The starting design was a 67-residue minibinder that laid its third helix against a largely helical face of its target, a plasmid stabilization protein from the Chryseobacterium group. All structures and binding outcomes here were computed, and none was measured in an experiment.

Target sequence: MAFKIIISDEAKADLEHSYLYYKTKVNKKIADNFFKDFKSSLNTISKNPYFKIWFEDFHGKLMKKYPFLIFYTIDKNAGIIVVSRVFHTSKNPEKYP

Starting design: MKLSKEEEKEFREARKMLRKLRKKKAAGPPDPKVDRQLDRLEAMVNDPATDSDDIDRLIVRIQLNMI

Modelled complex:
């Protein structure tokens, strides 16, 4: 049974920023593919969320086609996953959630 | 305001996306926040002065709110 996904306001802003970065620096097709890869990764997470823990209760899932990590927490009792941040892998690790 | 052919195409594509998002929203549970965002998107795609980046940003936000 799949988990319900909730995306934090911070993660939504991260995604909007990265989408517009690709649209501006490359083109709309590449930005659309970035967003598609993110949605595919969420589907994977919702079905099997137990990827590597990076610190405390924060799990991380690397997107398949784009160099981004999806950070999230799991509330097993509620059946809910909260996506906390979506960061480019080149970002300073000390600033991960 | 005079739009280029490319700009006119972008607005047409955004209006197509608006229709798709409204259809998906109607098939799901009530969500007044998303309804207000769709109304705002409609105003933007019918205003030729609107920046296409603002349109695309709102489209992404609406899709995220419908996940």
């Amino acid at each position: 049974m799949a988990f319900k996904i909730i995306i934090s306001d911070e993660a939504k802003a991260d995604l909007e920023h990265s989408y517009l970065y690709y649209k501006t620096k490359v083109n709309k097709k590449i930005a659309d593919n970035f967003f598609k890869d993110f949605k595919s990764s969420l589907n994977t997470i919702s079905k099997n969320p137990y990827f590597k823990i990076w610190f405390e209760d924060f799990h991380g899932k690397l997107m398949k086609k784009y160099p981004f990590l999806i950070f999230y927490t799991i509330d097993k009792n509620a059946g809910i996953i909260v996506v906390s941040r979506v960061f480019h892998t080149s970002k300073n690790p000390e600033k991960y959630p | 305001m005079k739009l280029s052919k490319e700009e006119e195409k972008e607005f047409r594509e955004a209006r197509k996306m608006l229709r798709k998002l409204r259809k998906k929203k109607a098939a799901g549970p009530p969500d007044p926040k998303v309804d207000r965002q769709l109304d705002r998107l409609e105003a933007m795609v019918n205003d030729p002065a609107t920046d296409s980046d603002d349109i695309d940003r709102l489209i992404v936000r609406i899709q995220l709110n419908m996940i």

At one end of that helix, the binder's Ser52, Asp53 and Asp56 gathered around the target's Lys23. In the middle, its Arg57 and Arg61 lay against the target's Glu16. Further along, its Val60, Leu64 and Ile67 covered a hydrophobic patch that included the target's Ile7, Leu15, Tyr19 and Phe35. Each mutant was compared with the parent sequence, meaning the best design up to that point. Mutated positions always belong to the binder, and the residues they touch to the target.

The first mutant was R61E/Q63L. Arg61 had packed against the target's Lys12 and formed a salt bridge with Glu16, while Gln63 had rested on Phe35. Predicted affinity fell sharply, and the binder could not be placed reliably. Putting a glutamate beside Glu16 probably turned attraction into repulsion, though Leu63 may have contributed.

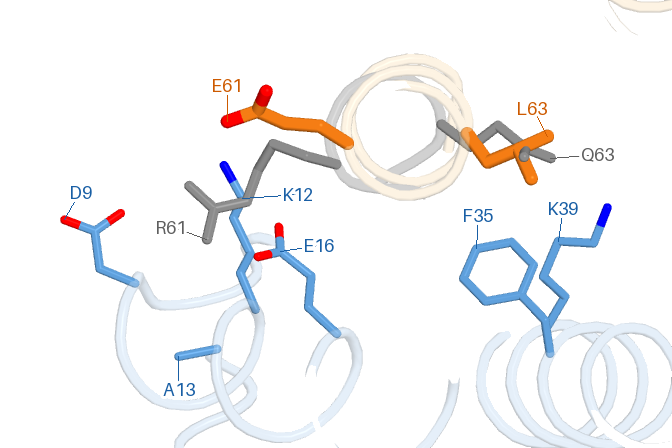
R61E/Q63L near the target's Lys12, Glu16 and Phe35, with old side chains in gray, new ones in orange and target residues in blue. Throughout, dashed lines are the polar contacts of just the one model drawn; the text counts only contacts that most of the models share.

R57N/L64I changed an arginine lying across the target's Glu16 and Leu20, and a leucine nestled among Lys12, Leu15, Phe35 and Phe38. This mutant scored below the parent. The binder shifted, Asn57 only grazed Leu20 and Lys23, and Ile64 missed Phe38. Asparagine's shorter reach and isoleucine's branching near the backbone may both have loosened the fit.

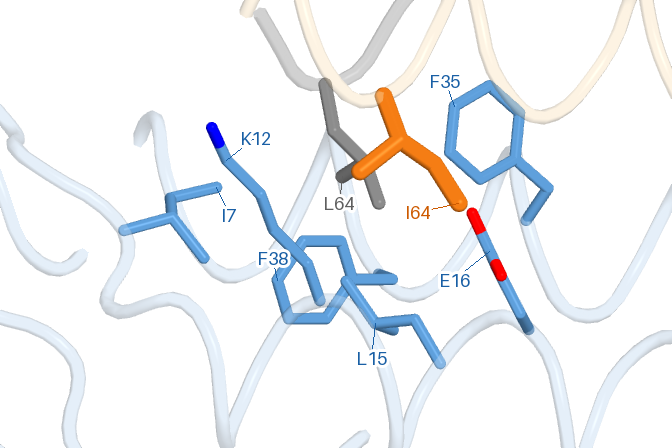
L64I among the target's Lys12, Leu15, Phe35 and Phe38.

In D53A/R57Q, both original residues had touched the target's Leu20, with Asp53 also pairing with Lys23 and Arg57 meeting Glu16. The modelled interaction became much weaker. Ala53 made no lasting contact, Gln57 hardly reached Glu16, and Ser52 lost its hydrogen bond to Lys23. Removing two complementary charges together was a likely cause.

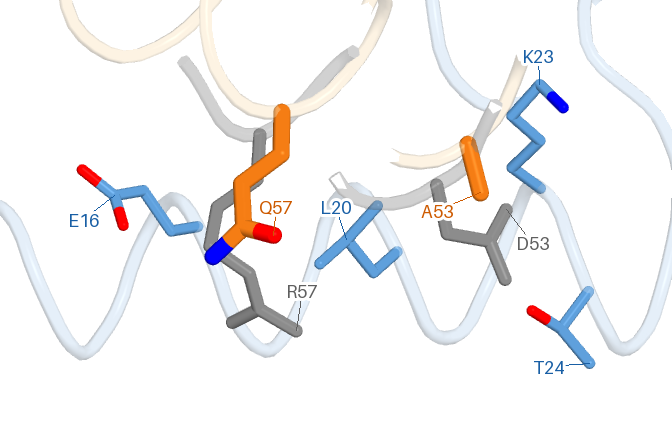
D53A/R57Q facing the target's Glu16, Leu20 and Lys23.

L64M/N65D altered the leucine in the hydrophobic patch and an asparagine hydrogen-bonded to the target's Lys12. Predicted affinity was essentially unchanged, so the parent was retained. Met64 kept most of leucine's contacts, reaching Ile7 and Glu16 but not Phe38, and Asp65 formed a salt bridge with Lys12. Both may have been neutral, or a gain may have offset a loss.

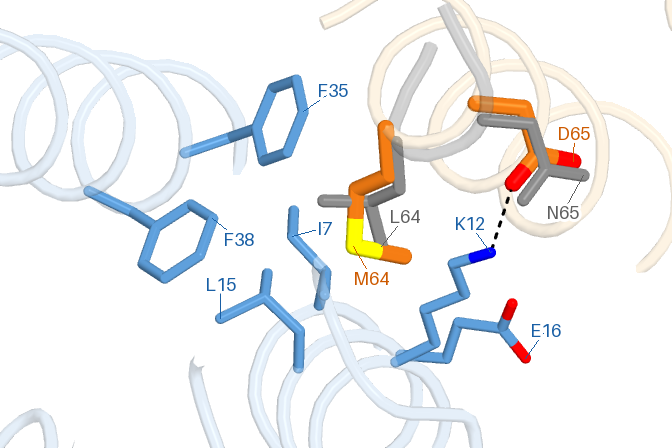
L64M/N65D beside the target's Ile7, Lys12, Leu15 and Phe35.

D53E/Q63H lengthened the aspartate paired with the target's Lys23 and replaced the glutamine on Phe35. It scored far below the parent. His63 still met Phe35, but Glu53 merely brushed Leu20 and Thr24, and neither it nor Ser52 bonded to Lys23. This suggested that the right charge was of little use on a side chain of the wrong length.

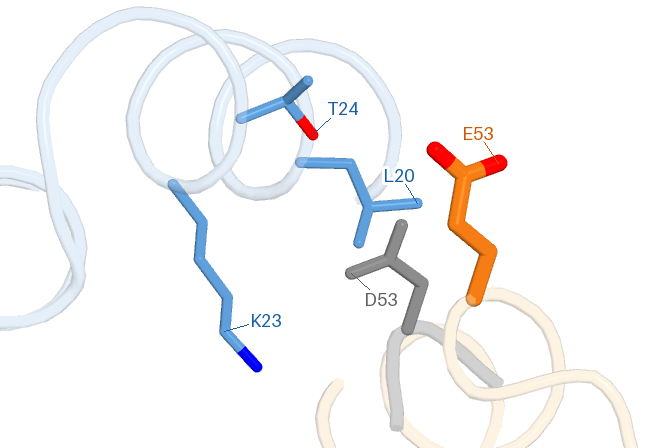
D53E near the target's Leu20, Lys23 and Thr24.

Next came S52Q/I67V. Ser52 had hydrogen-bonded to the target's Lys23, and Ile67, at the binder's C-terminus, had packed against Ile7 and Leu42. Predicted affinity dropped steeply. Gln52 scarcely contacted Lys23, while Val67 touched Ile5 and Ile7 but not Leu42. The grip may have loosened at both ends of the helix.

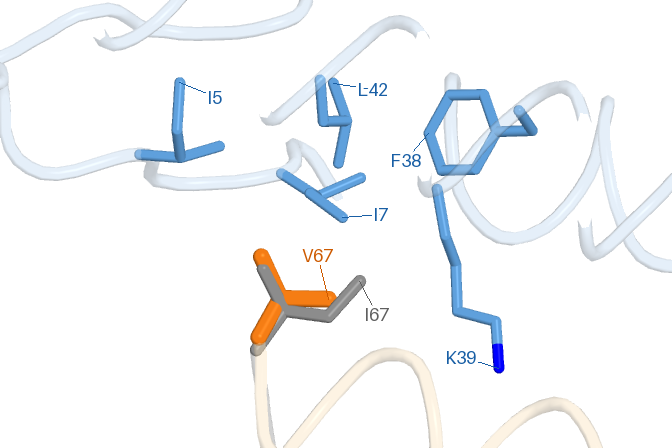
I67V with the target's Ile5, Ile7 and Leu42.

D56S/N65D replaced an aspartate salt-bridged to the target's Lys23 and revisited the asparagine bonded to Lys12. The modelled interaction grew stronger, and this mutant became the parent sequence. Asp65 again paired with Lys12. Ser56 hydrogen-bonded to Lys23, which also gained a salt bridge from Glu10 in the binder's first helix and a hydrogen bond from the Ser52 backbone. The smaller, neutral serine may have let Glu10 approach, although neither mutation was tested alone.

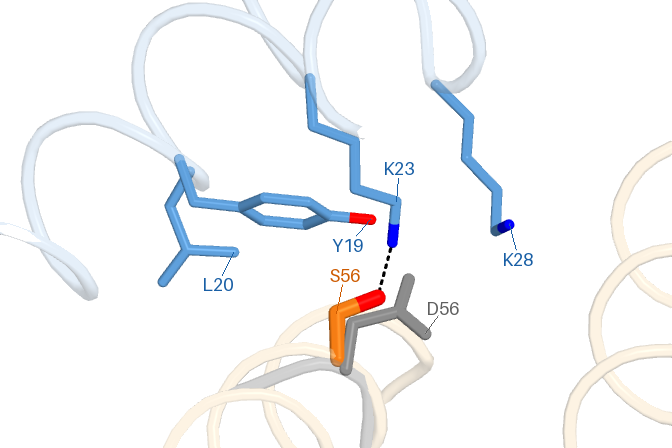
D56S beside the target's Tyr19, Leu20 and Lys23.

E10L/D65E changed the two acids now paired with the target's Lys23 and Lys12, respectively. The mutant scored below its parent. Glu65 preserved the bridge to Lys12, but Leu10 only skimmed Lys28, and the Ser52 backbone bond disappeared. The thinner network around Lys23 offered the simplest explanation.

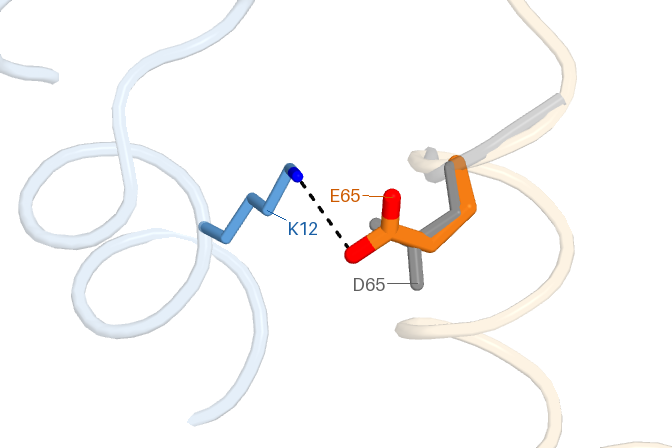
D65E and the target's Lys12.

S52D/D53N moved a negative charge one position along the helix, between a serine hydrogen-bonded to the target's Lys23 and an aspartate salt-bridged to it. The modelled interaction stayed about as strong, and neither mutation was carried forward. Asp52 took over the salt bridge, while Asn53 hydrogen-bonded to Lys23 and stayed against Leu20. The lysine apparently accepted either arrangement of short polar partners.

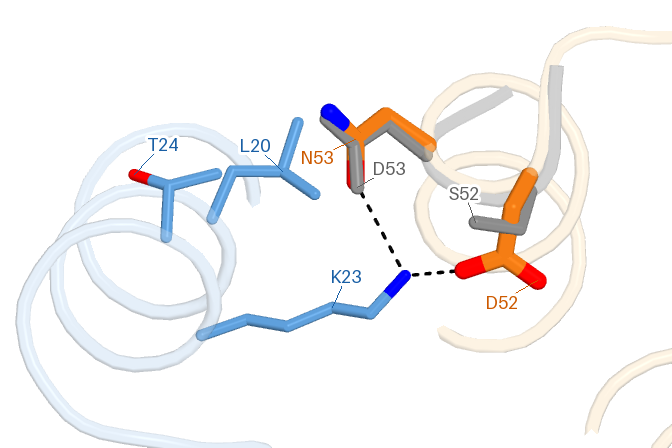
S52D/D53N around the target's Leu20, Lys23 and Thr24.

V60W/I67W put tryptophans where Val60 had met the target's Glu16, Tyr19 and Phe35, and where Ile67 sat on Ile5 and Ile7 in the current parent. Predicted affinity fell a long way, and no dependable binding position emerged. A large ring at position 60, in the middle of the interface, may have held the helix off the target.

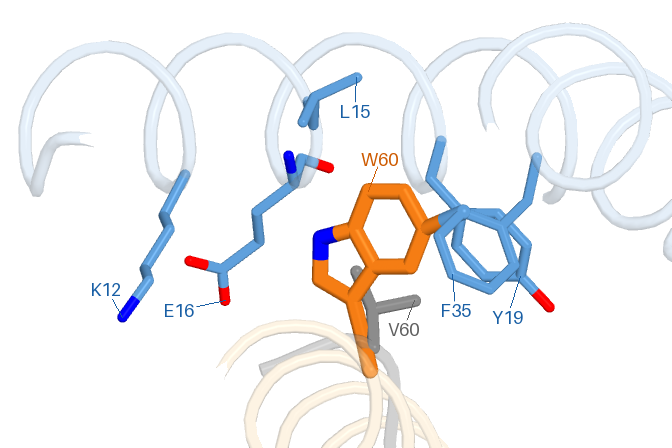
V60W among the target's Glu16, Tyr19 and Phe35.

In S56F/L64Q, the serine had been bonded to the target's Lys23 and the leucine packed against Lys12, Leu15 and Phe35. This pair scored far below the parent and left the binder's placement uncertain. Each mutation plausibly mismatched its surroundings, with a nonpolar ring beside a lysine and a polar amide in the hydrophobic patch.

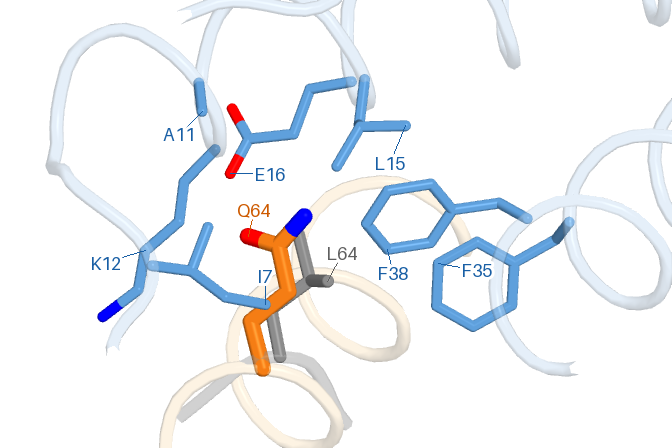
L64Q overlaid on the parent's pose, near the target's Leu15, Phe35 and Phe38.

R57E/R61N removed both arginines flanking the target's Glu16, one also touching Leu20 and the other Lys12. The modelled interaction weakened greatly. Glu57 still packed against Glu16 and Leu20 but brought two negative charges together, and Asn61 offered Glu16 a hydrogen bond in place of a salt bridge. This stretch of the target appeared to favor positive partners.

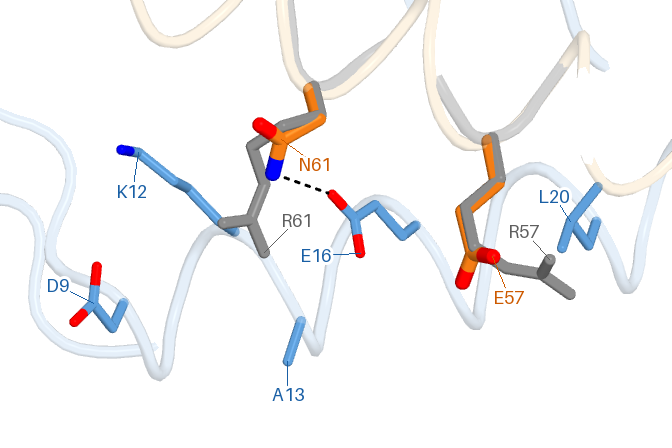
R57E/R61N opposite the target's Lys12, Glu16 and Leu20.

S56Q/L64F enlarged the serine at the target's Lys23 and the leucine against Leu15 and Phe35. Predicted affinity fell heavily, and the complex had no trustworthy arrangement. Although each position kept its polar or nonpolar character, one or both side chains may have been too bulky.

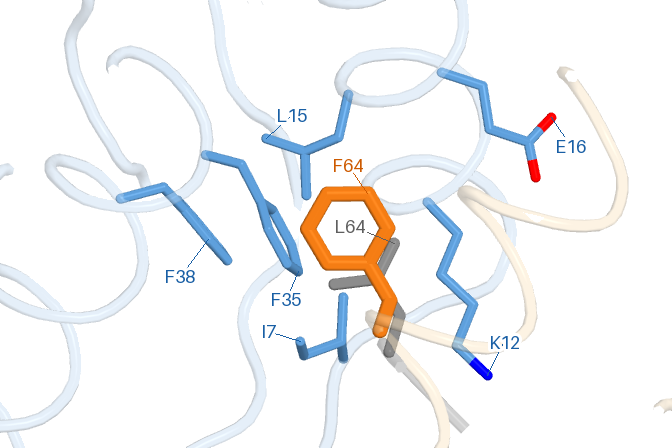
L64F among the target's Ile7, Leu15, Phe35 and Phe38.

L64I/D65E made conservative changes to the same leucine and to the aspartate paired with the target's Lys12. The mutant scored far below the parent. Both new residues kept their partners, so their own contacts did not explain the drop. Elsewhere, Val60 lost Phe35, Asp53 lost Leu20 and the Ser52 backbone lost Lys23, hinting that the helix sat less snugly.

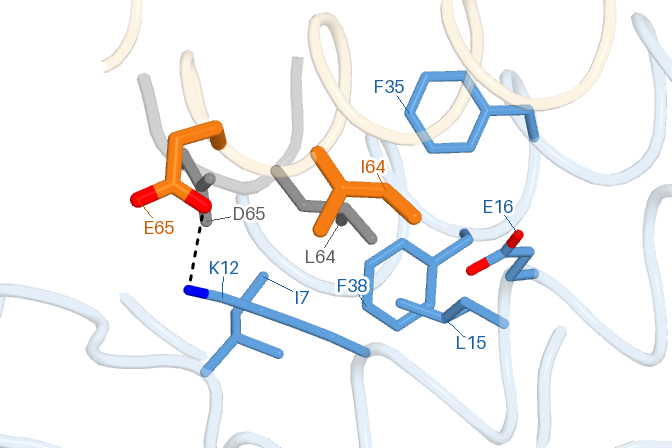
L64I/D65E beside the target's Lys12, Leu15 and Phe35.

R61N/I67E replaced the arginine bridging to the target's Glu16 and the isoleucine on Ile5 and Ile7. The modelled interaction was much weaker. Asn61 hydrogen-bonded to Glu16, and Glu67 left the isoleucines for Lys39. Leu64 picked up Ile7 and Phe38, but that apparently could not offset the loss of a salt bridge and a hydrophobic anchor.

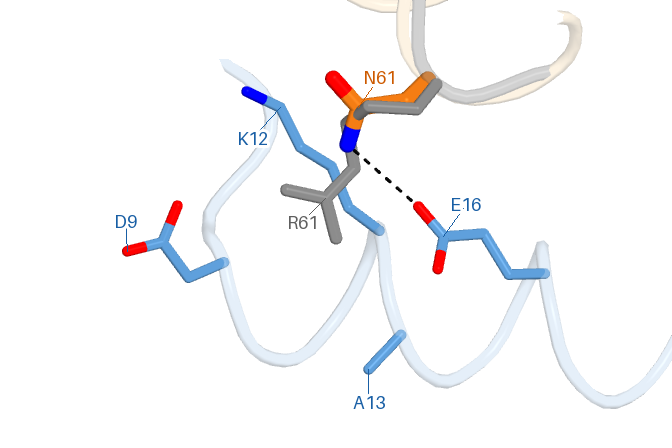
R61N near the target's Lys12 and Glu16.

R61N/I67W changed the same two residues, the partners of the target's Glu16 and of Ile5 and Ile7. Predicted affinity fell, though less severely. Asn61 again made a hydrogen bond, while Trp67 kept both isoleucines and spread onto Lys39, Leu42 and Asn43. Since the two mutants differed only at position 67, a hydrophobic ring seemed to suit it better than an acid.

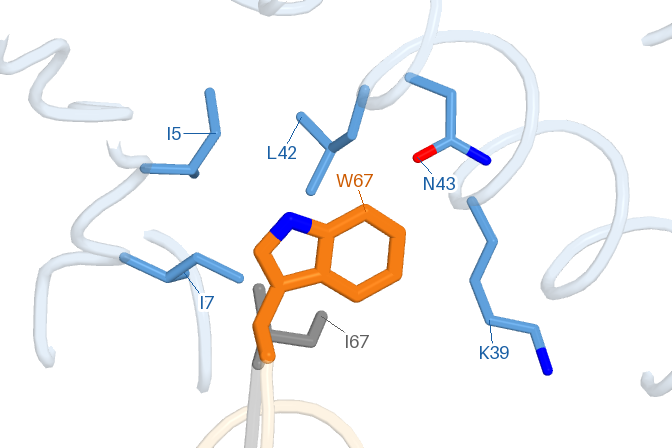
I67W against the target's Ile5, Ile7, Lys39, Leu42 and Asn43.

M1V/D53N combined a methionine that had no stable contact with the aspartate touching the target's Leu20 and Lys23. It scored above the parent and replaced it. Val1 also stayed clear of the target, while Asn53 kept Leu20 and hydrogen-bonded to Lys23. With Glu10 supplying a charge, a neutral partner may have sufficed here, but the contacts did not explain the gain or show which mutation caused it.

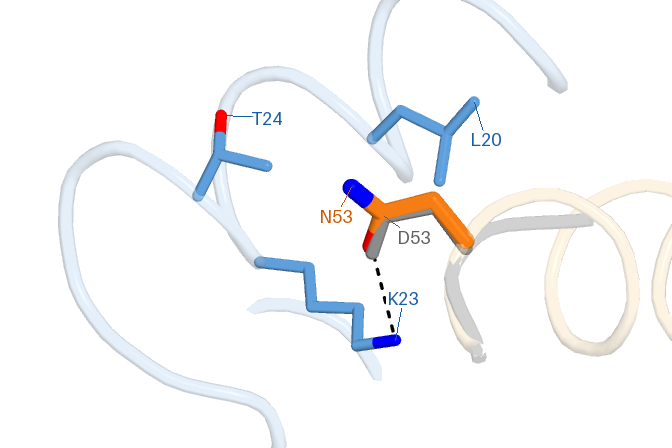
D53N beside the target's Leu20, Lys23 and Thr24.

That mutant was the best design overall. Carrying M1V/D53N/D56S/N65D, it scored far above the starting design, and its interface was predicted with confidence.

Final design: VKLSKEEEKEFREARKMLRKLRKKKAAGPPDPKVDRQLDRLEAMVNDPATDSNDISRLIVRIQLDMI

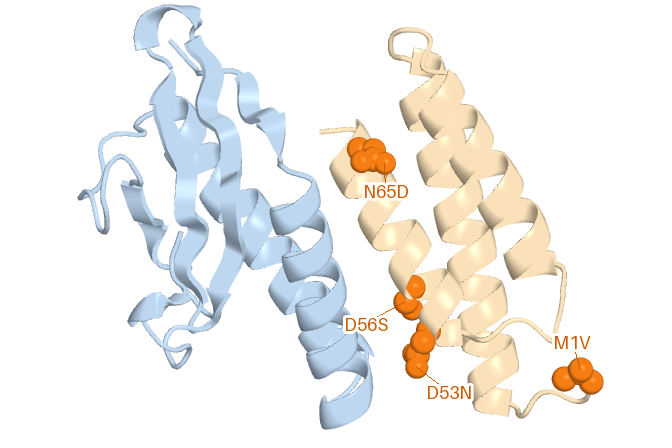
The whole final complex, with the target in pale blue, the binder in pale orange and side chains that differ from the start as orange spheres.

Because mutations came in pairs, the preferences of single positions remained inferences. Around the target's Lys23, the predictions favored short polar side chains on the binder, namely Ser52, Asn53 and Ser56, backed by an acid at position 10. They favored long, positive arginines at 57 and 61 over the target's Glu16 and Leu20, and an aspartate at 65 facing Lys12. The target's hydrophobic patch was best served by a compact Val60, by Leu64 (with methionine apparently tolerated) and by a nonpolar residue such as isoleucine at 67, while Gln63 rested on Phe35.

The predictions argued against acids opposite Glu16, loss of either arginine, longer side chains at 52, 53 and 56, aromatic rings at 60 and 64, isoleucine or glutamine at 64, and an acid at 67. Size and shape seemed to matter as much as charge, since even conservative swaps accompanied large falls in predicted affinity.